# Designing a nanobody against the Calx-beta domain of adhesion G-protein coupled receptor V1

Target, the Calx-beta domain of human adhesion G-protein coupled receptor V1: QLIIIANDDAFGTLQLSAPIVRVAENHVGPIINVTRTGGAFADVSVKFKAVPITAIAGEDYSIASSDVVLLEGETSKAVPIYVINDIYPELEESFLVQLM

Starting nanobody: QVQLVESGGGLVQAGGSLRLSCAASGRTISTYNVGWFRQAPGKEREFVAAISGSRGSTYYADSVKGRFTISRDNAKNTVYLQMNSLKPEDTAVYYCAAGPLLRFSTNPEYYFDYWGQGTQVTVSS

A model of the two together, with the target as the first chain:
């Protein structure tokens, strides 16, 4: 049976900060965030996954954790996915990030 | 592991009051988010009230604001729902839920780690 909890202002929603992000293969630091809107109640988390398209996990990007945690009051937090430098030849590669 | 046991339900006349208790065992829930939910026959489970673990912030569904108060007693490892000015529409099984971190997912059942068994509240006209 589906359990539906009626959304109210306390919980809000989580979403990725952009639909598409382009970064150089030598980029350092975060590449995309999770944003929280419509609510501020409590510390929250969401799981995400990275789905390869042409990029390869462990060769082109790495994932430090499968969770993103926002503390009560935070409106944005980096997704822990990082670009791995040293790919040769340089072809444009991609993968998909999904909140679960 | 945390076990949650609701108590305090029963039959009450409209306009009356009840206090529900959500007693936790296994671990201290003083820093956990705790919520109350209810489900009436033939209806979906709905949010009632919550108290955050981080700041002790409280939030209420519009249908209960001004009538219900959620509170926490850390010495007893218990969260309460004081229900005043009860209406027949408040008749439902009331559940408490708790967890250290509100887990957003496509399945709202996983927002909280632990759920109690429920206690029946019946408000007669």
């Amino acid at each position: 049976q589906l359990i539906i909890i009626a959304n109210d202002d306390a919980f809000g929603t989580l979403q990725l900060s952009a639909p598409i992000v382009r970064v150089a293969e030598n980029h350092v630091g975060p590449i995309i965030n999770v944003t929280r809107t419509g609510g501020a109640f409590a510390d929250v988390s969401v799981k995400f996954k990275a789905v390869p398209i042409t990029a390869i996990a462990g060769e082109d990007y790495s994932i430090a954790s499968s969770d993103v945690v926002l503390l009560e009051g935070e409106t944005s937090k980096a997704v822990p996915i990082y670009v791995i430098n040293d790919i040769y030849p340089e072809l444009e590669e991609s993968f998909l990030v999904q909140l679960m | 592991q945390v076990q949650l046991v609701e108590s305090g339900g029963g039959l009450v006349q409209a306009g009356g009051s009840l206090r529900l208790s959500c007693a936790a065992s296994g671990r201290t829930i003083s820093t956990y988010n705790v919520g109350w939910f209810r489900q009436a026959p033939g209806k979906e489970r709905e949010f009632v009230a919550a108290i955050s673990g981080s700041r002790g912030s409280t939030y209420y569904a519009d249908s209960v604001k001004g009538r219900f108060t959620i509170s926490r007693d850390n010495a007893k490892n218990t969260v309460y729902l004081q229900m005043n000015s009860l209406k027949p529409e408040d008749t439902a099984v009331y559940y408490c839920a708790a967890g250290p971190l509100l887990r957003f997912s496509t399945n709202p059942e996983y927002y909280f780690d632990y759920w109690g068994q429920g206690t029946q509240v019946t408000v007669s006209s």

The structures and effects below are computed by a structure prediction model, not measured, and real binding may differ.

## CDR2 and the tip of CDR3

Step 1 makes three changes to the nanobody: Tyr59→Arg in CDR2, with Ser105→Thr and Thr106→Trp in CDR3 (residues are counted straight along each chain). Together they are predicted to diminish binding strongly, so the starting design remains the reference. There, the binder's Tyr59 lies against target Ala10 and Phe41, while Ser105 and Thr106 only graze target Met100. The model cannot place the variant reliably. A charged arginine probably suits the nonpolar Ala10 and Phe41 poorly, but the three changes are not separated.

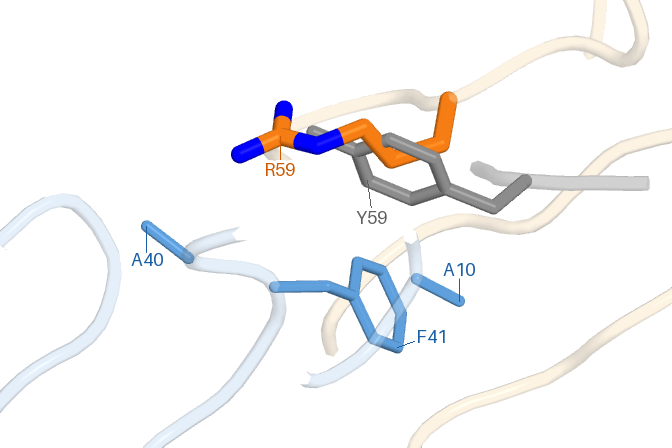
Close-up of Tyr59→Arg, with the old side chain in gray, the new one in orange and target residues Ala10, Ala40 and Phe41 in blue. Only one of the repeated predictions is pictured each time, with dashes for its possible hydrogen bonds; the text follows the consensus of the predictions, so the two can differ.

Step 2 makes a single change in CDR2, Ser52→Gly. The variant is a much poorer predicted binder, and the reference stands. In the reference, the binder's Ser52 touches target Phe41 and Ala42 and hydrogen-bonds to target Glu72. Glycine has no side chain to offer the acid, which may be why the model loses its confident placement.

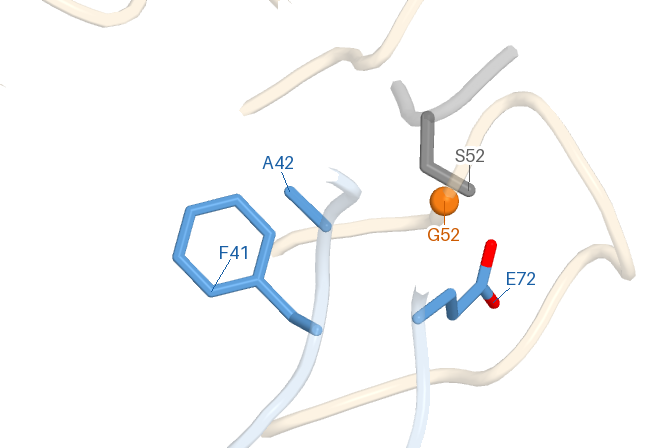
Close-up of Ser52→Gly beside target Phe41, Ala42 and Glu72.

Step 3 combines Ser52→Lys and Ser54→Asp in CDR2 with Arg103→Gly in CDR3. Predicted binding is far weaker, and nothing is carried forward. Binder residues Ser52 and Ser54 both hydrogen-bond to target Glu72 in the reference, whereas Arg103 has only slight contact with target Ser45. No dependable pose emerges for the variant. An aspartate at 54 would likely be repelled by Glu72, though the blame cannot be divided among the three changes.

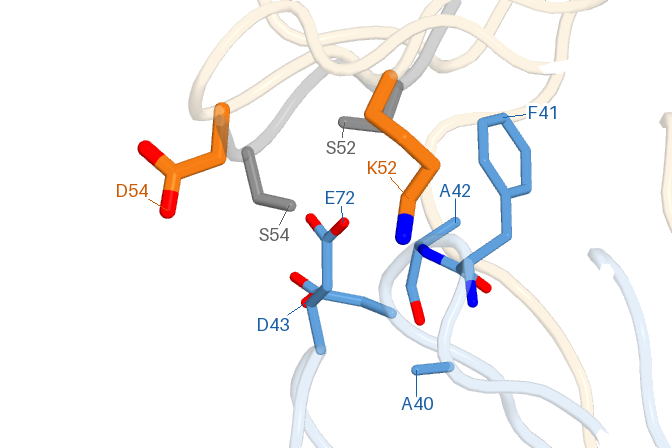
Close-up of Ser52→Lys and Ser54→Asp, laid onto the earlier design's pose, near target Ala40, Phe41, Ala42, Asp43 and Glu72.

## The CDR3 strand contacts and CDR2 position 59

Step 4 tests Leu101→Ile in CDR3. It outperforms the reference in silico and becomes the new reference. The binder's Leu101 lies along target Asp43, Val44 and Ser45; Ile101 keeps all three and adds target Val69. Nearby, the binder's Leu102 also gains contact with target Ala42. The extra nonpolar contact with Val69 plausibly accounts for the gain.

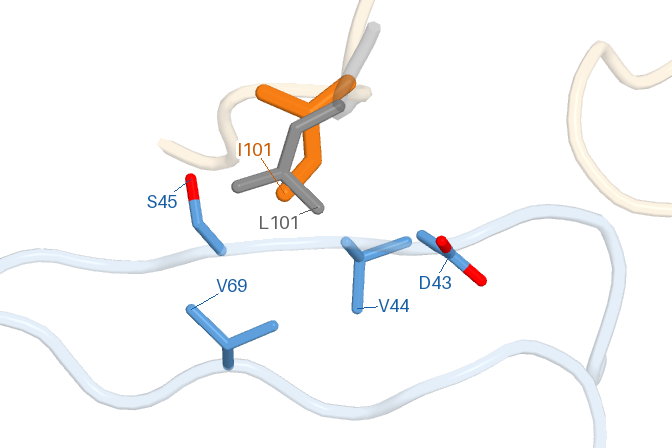
Close-up of Leu101→Ile with target Asp43, Val44, Ser45 and Val69.

Step 5 changes Phe104→Leu, also in CDR3. This variant underperforms in silico, and the reference is unchanged. The binder's Phe104 reaches target Phe11, Gly12, Thr13, Leu14, Val44 and Val46, and its backbone pairs with that of target Ser45. Leu104 retains the backbone pairing but touches only Phe11, Leu14 and Val44. The smaller side chain probably covers too little of this nonpolar patch.

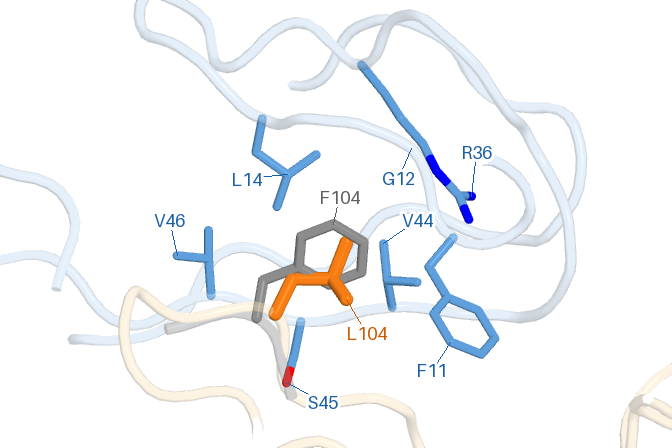
Close-up of Phe104→Leu with target Phe11, Gly12, Leu14, Arg36, Val44, Ser45 and Val46.

Step 6 returns to CDR2 with Tyr59→Val. Predicted binding is stronger, so Val59 joins Ile101 in the reference. The binder's Tyr59 touches target Ala10 and Phe41, while Val59 is seen only against Phe41. The contact count therefore doesn't explain the gain; a small, wholly nonpolar side chain may simply suit this spot better.

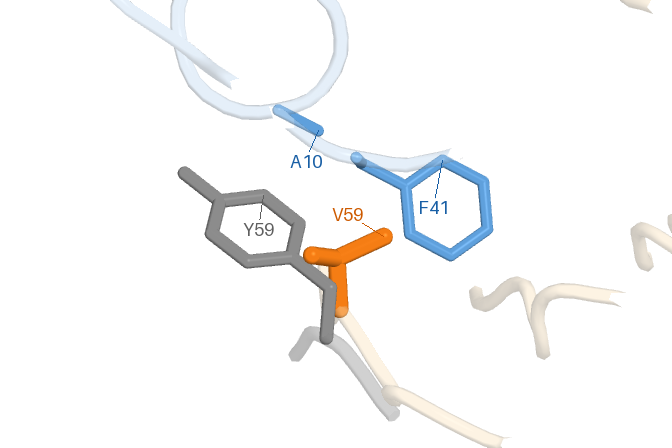
Close-up of Tyr59→Val beside target Ala10 and Phe41.

## Changes spread across the loops

Step 7 joins Asn33→Ala in CDR1, Ser52→Asn in CDR2 and Ile101→Gly in CDR3. The trio is predicted to diminish binding severely, and the reference holds. In it, the binder's Asn33 makes only marginal contact with target Ala42 and Asp43, Ser52 hydrogen-bonds to target Glu72, and Ile101 lies on target Asp43, Val44, Ser45 and Val69. The variant has no trustworthy pose. Removing the nonpolar side chain at 101 is a likely contributor, but the changes are not tested apart.

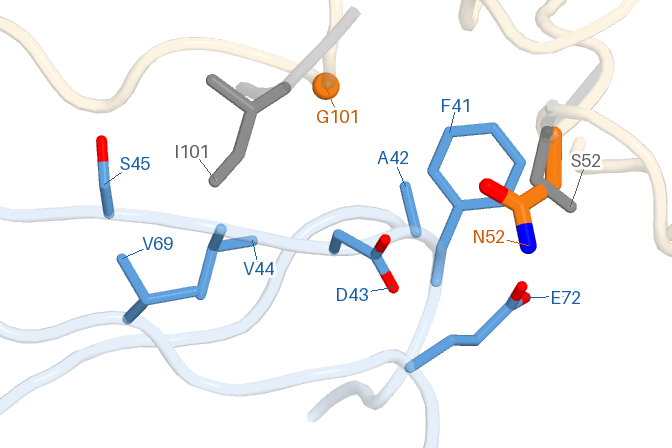
Close-up of Ser52→Asn and Ile101→Gly, laid onto the earlier design's pose, near target Phe41, Ala42, Asp43, Val44, Ser45, Val69 and Glu72.

Step 8 combines Arg55→Gly in CDR2 with Ile101→Leu and Leu102→Arg in CDR3. It makes a far poorer predicted binder, leaving the reference in place. There, the binder's Arg55 hydrogen-bonds to and rests on target Glu72, while Leu102 sits among target Phe11, Phe41, Ala42 and Val44. Again the model settles on no reliable arrangement. A charge at 102 probably fits those mostly nonpolar neighbors badly, although the individual effects remain mixed.

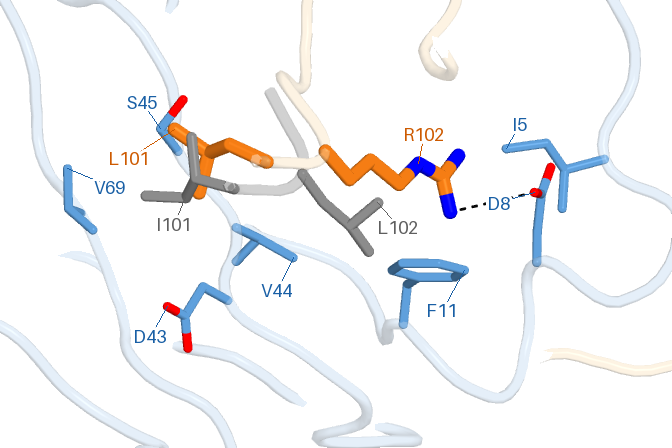
Close-up of Leu102→Arg and Ile101→Leu with target Ile5, Asp8, Phe11, Asp43, Val44, Ser45 and Val69.

## CDR3 positions 101 and 102

Step 9 changes only Leu102→Gly. Even alone, this is expected to weaken binding greatly, and the reference stays. The binder's Leu102 contacts target Phe11, Phe41, Ala42 and Val44, and its backbone pairs with target Asp43 and Ser45. With glycine, confidence in the pose disappears. The loss of a nonpolar side chain is the likely reason.

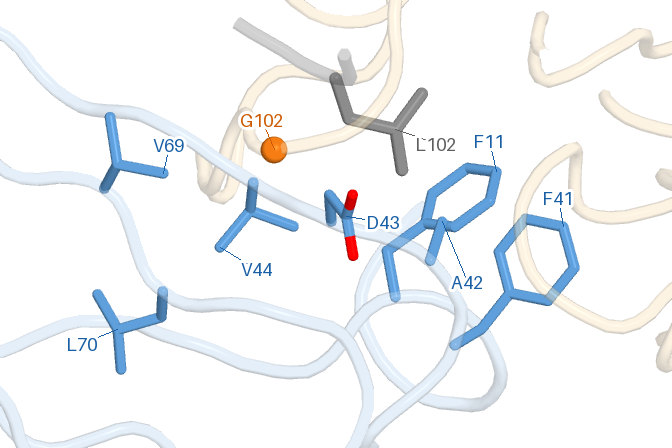
Close-up of Leu102→Gly, laid onto the earlier design's pose, with target Phe11, Phe41, Ala42, Asp43, Val44, Val69 and Leu70.

Step 10 tries Ile101→Asn. Its predicted binding is much weaker, so Ile101 is kept. In place of isoleucine's contacts with target Asp43, Val44, Ser45 and Val69, Asn101 has no steady target contact. The whole pose shifts: the binder's framework residues Glu44 and Arg45 leave target Ile4 and Ile3, and Leu102 leaves target Phe11. New contacts, including binder Tyr111 on target Val44, do not compensate in the prediction. A polar side chain seems ill suited here.

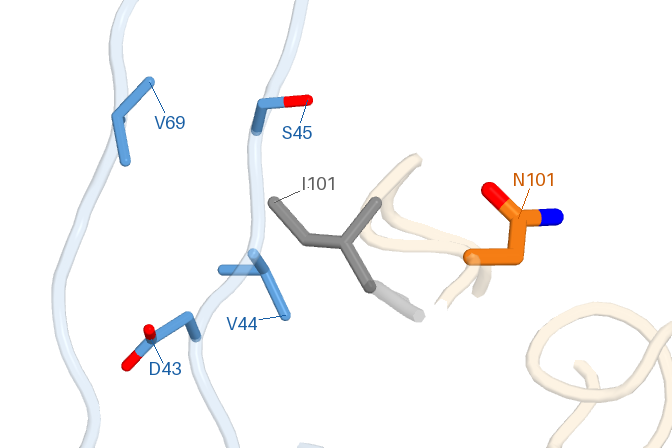
Close-up of Ile101→Asn with target Asp43, Val44, Ser45 and Val69.

## CDR2 beside target Glu72

Step 11 makes Ser52→Lys on its own. The change is predicted to hurt binding badly, and Ser52 remains. The serine's contacts with target Phe41 and Ala42 and its hydrogen bond to target Glu72 give way to a variant without a credible pose. Lysine's charge could in principle attract Glu72, so its size is the likelier problem.

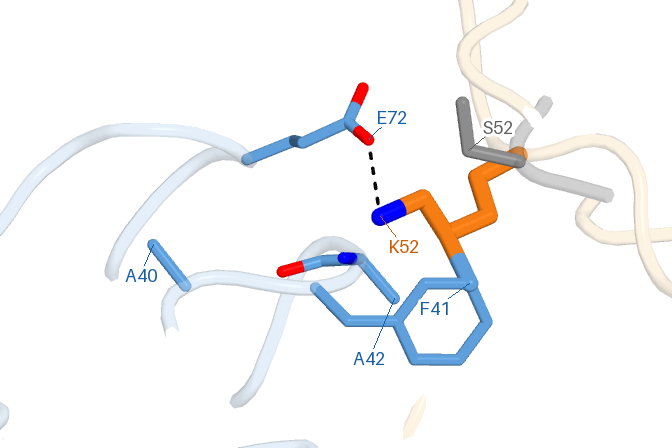
Close-up of Ser52→Lys with target Ala40, Phe41, Ala42 and Glu72.

Step 12 changes Ser57→Asn, a little further along CDR2. Predicted binding is about level with the reference, which is retained. The binder's Ser57 hydrogen-bonds to target Glu72; Asn57 does the same and also rests against it. Both side chains are polar, which fits the near-equal result.

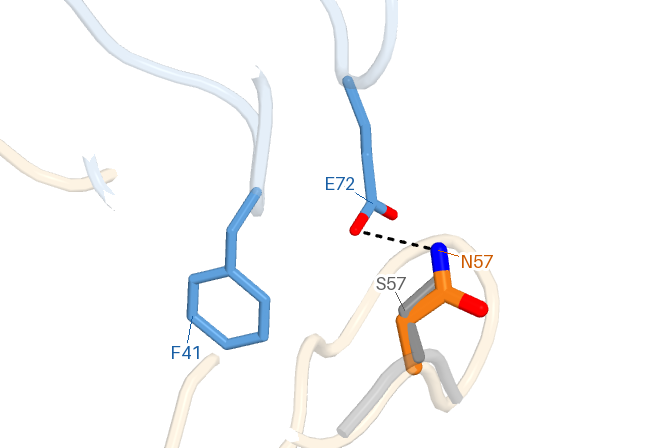
Close-up of Ser57→Asn beside target Phe41 and Glu72.

## CDR2 position 54 with CDR3 positions 102 and 104

Step 13 brings together Ser54→Arg in CDR2 and Leu102→Val and Phe104→Leu in CDR3. The combination is a better predicted binder, and all three changes enter the reference. The binder's Arg54 gives up serine's hydrogen bond to target Glu72 but forms a salt bridge with target Asp43 and touches target Leu71. Val102 keeps target Phe11 and the backbone pairing, losing Phe41, Ala42 and Val44. Leu104 keeps target Leu14, Val44 and its pairing with Ser45. Elsewhere, binder Phe112 now meets target Phe11, while Tyr111 leaves it. The new salt bridge may help, but no single change can claim the gain; Phe104→Leu alone scored worse in an earlier background.

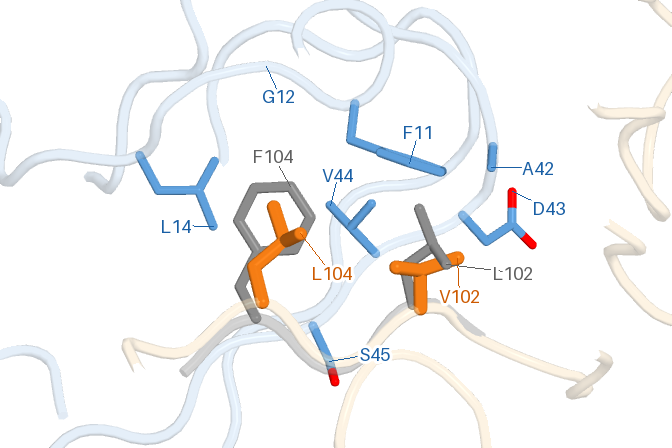
Close-up of Phe104→Leu and Leu102→Val with target Phe11, Gly12, Leu14, Ala42, Asp43, Val44 and Ser45.

## The CDR2 arginines and the end of CDR3

Step 14 changes Arg55→Tyr in CDR2. The result is essentially a tie in silico, and the reference keeps Arg55. The binder's arginine rests on target Glu72 and hydrogen-bonds with it through both side chain and backbone. Tyr55 loses those bonds yet still lies against Glu72, while binder Ser57 picks up target Phe41. Those remaining and added contacts may offset the loss.

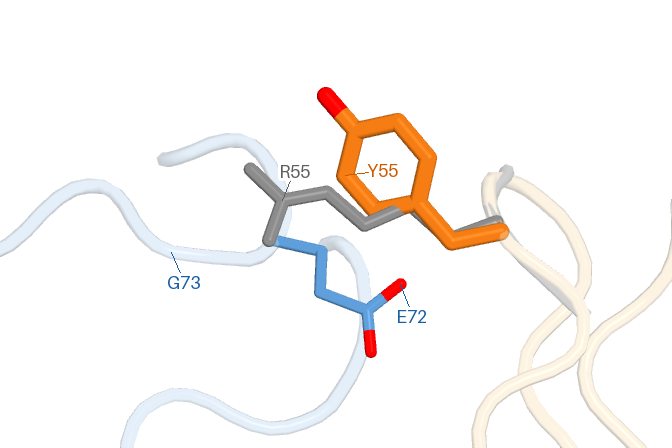
Close-up of Arg55→Tyr beside target Glu72 and Gly73.

Step 15 turns to the end of CDR3 with Phe112→His. Predicted binding is weaker, and Phe112 stays. The binder's phenylalanine rests on target Phe11, but His112 finds no lasting contact. Framework residues Phe37, Glu44 and Arg45 also leave target Ile5, Ile4 and Ile3, despite new contacts from binder Phe47 and Ser57. The more polar histidine is probably a poorer partner for Phe11.

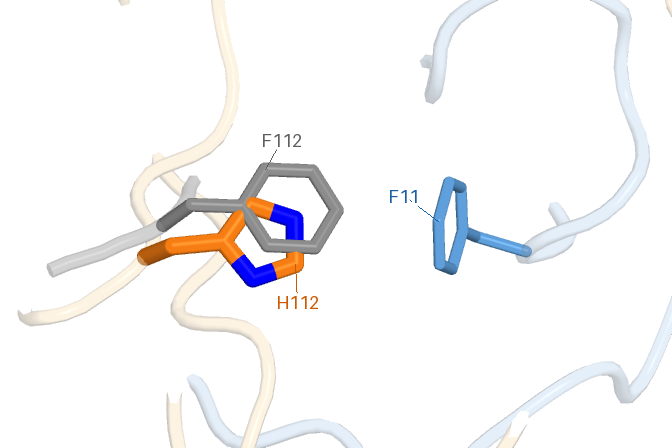
Close-up of Phe112→His with target Phe11.

Step 16 tests Leu104→Val in CDR3. It is a poorer predicted binder, so Leu104 is retained. Val104 preserves the backbone pairing with target Ser45 and contacts target Ile3, Ile5, Leu14, Ser45 and Val46, though not Val44. Its own contacts therefore don't explain the decline. The same three framework contacts with target Ile3, Ile4 and Ile5 vanish, which may matter more.

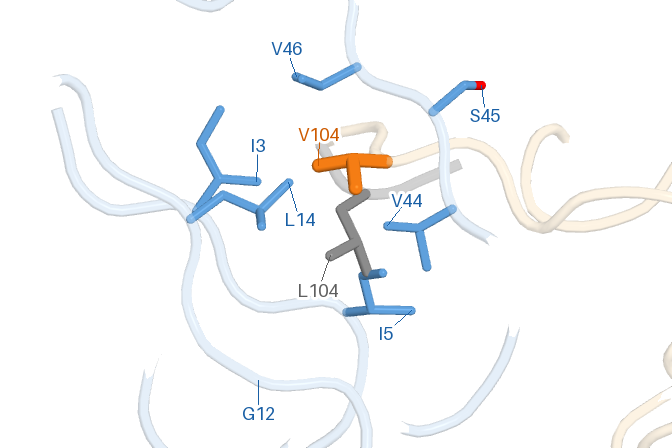
Close-up of Leu104→Val with target Ile3, Ile5, Gly12, Leu14, Val44, Ser45 and Val46.

Step 17 makes Val102→Lys. The model expects a drastic loss of binding, and the reference is untouched. Val102 rests on target Phe11 while its backbone pairs with target Asp43 and Ser45; the lysine variant yields no pose worth trusting. A charged side chain is probably unwelcome against Phe11.

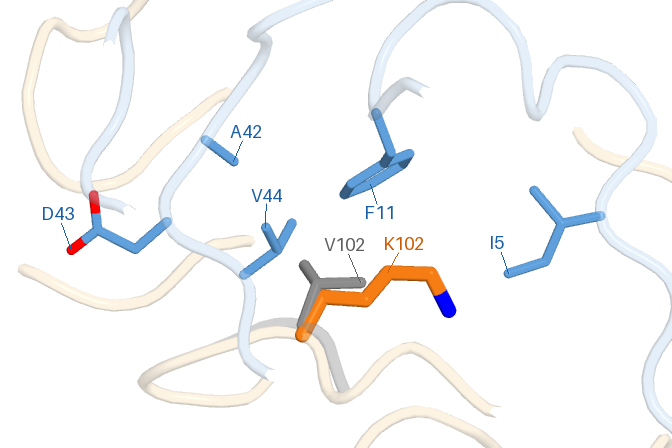
Close-up of Val102→Lys with target Ile5, Phe11, Ala42, Asp43 and Val44.

Step 18 changes Arg54→Lys in CDR2. Binding is predicted to weaken, and Arg54 stays. Lys54 keeps the salt bridge with target Asp43 but no longer rests on Asp43 or target Leu71. The neighboring binder Arg55 also loses its contacts with target Glu72. Keeping the positive charge is evidently not enough in the model; the lost contacts likely contribute.

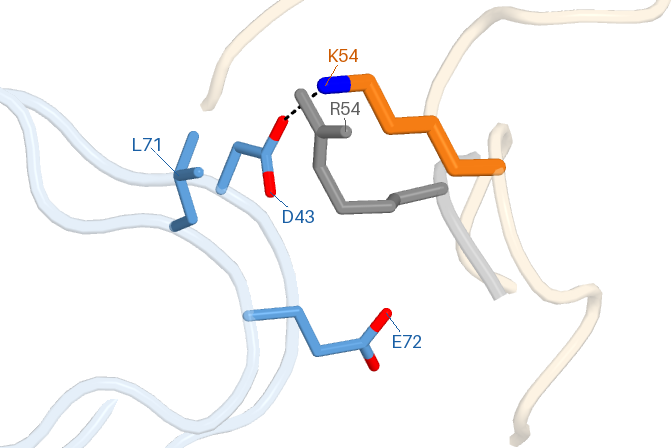
Close-up of Arg54→Lys with target Asp43, Leu71 and Glu72.

## The complete interface

The best design overall is the reference set in step 13. It carries Ser54→Arg, Tyr59→Val, Leu101→Ile, Leu102→Val and Phe104→Leu, and its predicted binding is far stronger than that of the starting nanobody.

Final nanobody: QVQLVESGGGLVQAGGSLRLSCAASGRTISTYNVGWFRQAPGKEREFVAAISGRRGSTVYADSVKGRFTISRDNAKNTVYLQMNSLKPEDTAVYYCAAGPIVRLSTNPEYYFDYWGQGTQVTVSS

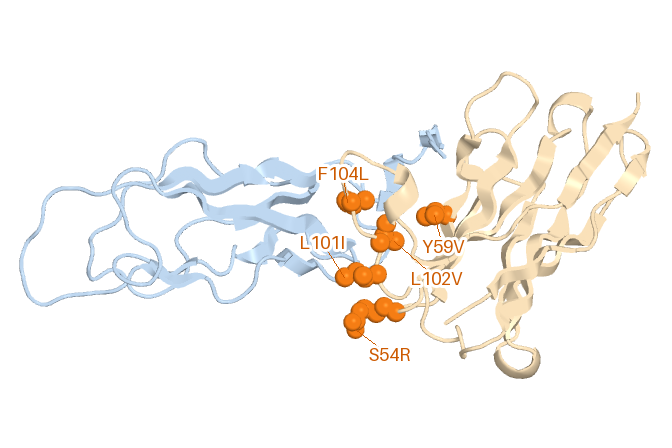
The whole final complex, with the target pale blue, the binder pale orange and the side chains that differ from the start shown as orange spheres.

## What this target wants from a binder

The predictions favor a nonpolar CDR3 laid along target residues 43 to 46. Position 101 does best with isoleucine, which also reaches target Val69; asparagine there is strongly disfavored. Position 102 needs a nonpolar side chain such as leucine or valine, since glycine and lysine each fail badly on their own. Position 104 depends on its surroundings: phenylalanine beats leucine in an earlier background, while leucine beats valine in the final one. Phenylalanine at 112 is preferred over histidine against target Phe11.

In CDR2, position 52 calls for a small polar serine near target Glu72; glycine and lysine are both to be avoided. Position 54 favors arginine over lysine beside target Asp43, although arginine's advantage over serine was seen only alongside other changes. Position 59 favors valine over tyrosine near target Phe41, and arginine there appears only in a failed combination. Positions 55 and 57 are more forgiving: tyrosine matches arginine at the first, and asparagine matches serine at the second.

The framework contacts with target Ile3, Ile4 and Ile5 also deserve protection. Their residues were never changed directly, but several weaker variants lose them, so a new side chain is best judged by whether the rest of the interface stays in place as well as by its own contacts.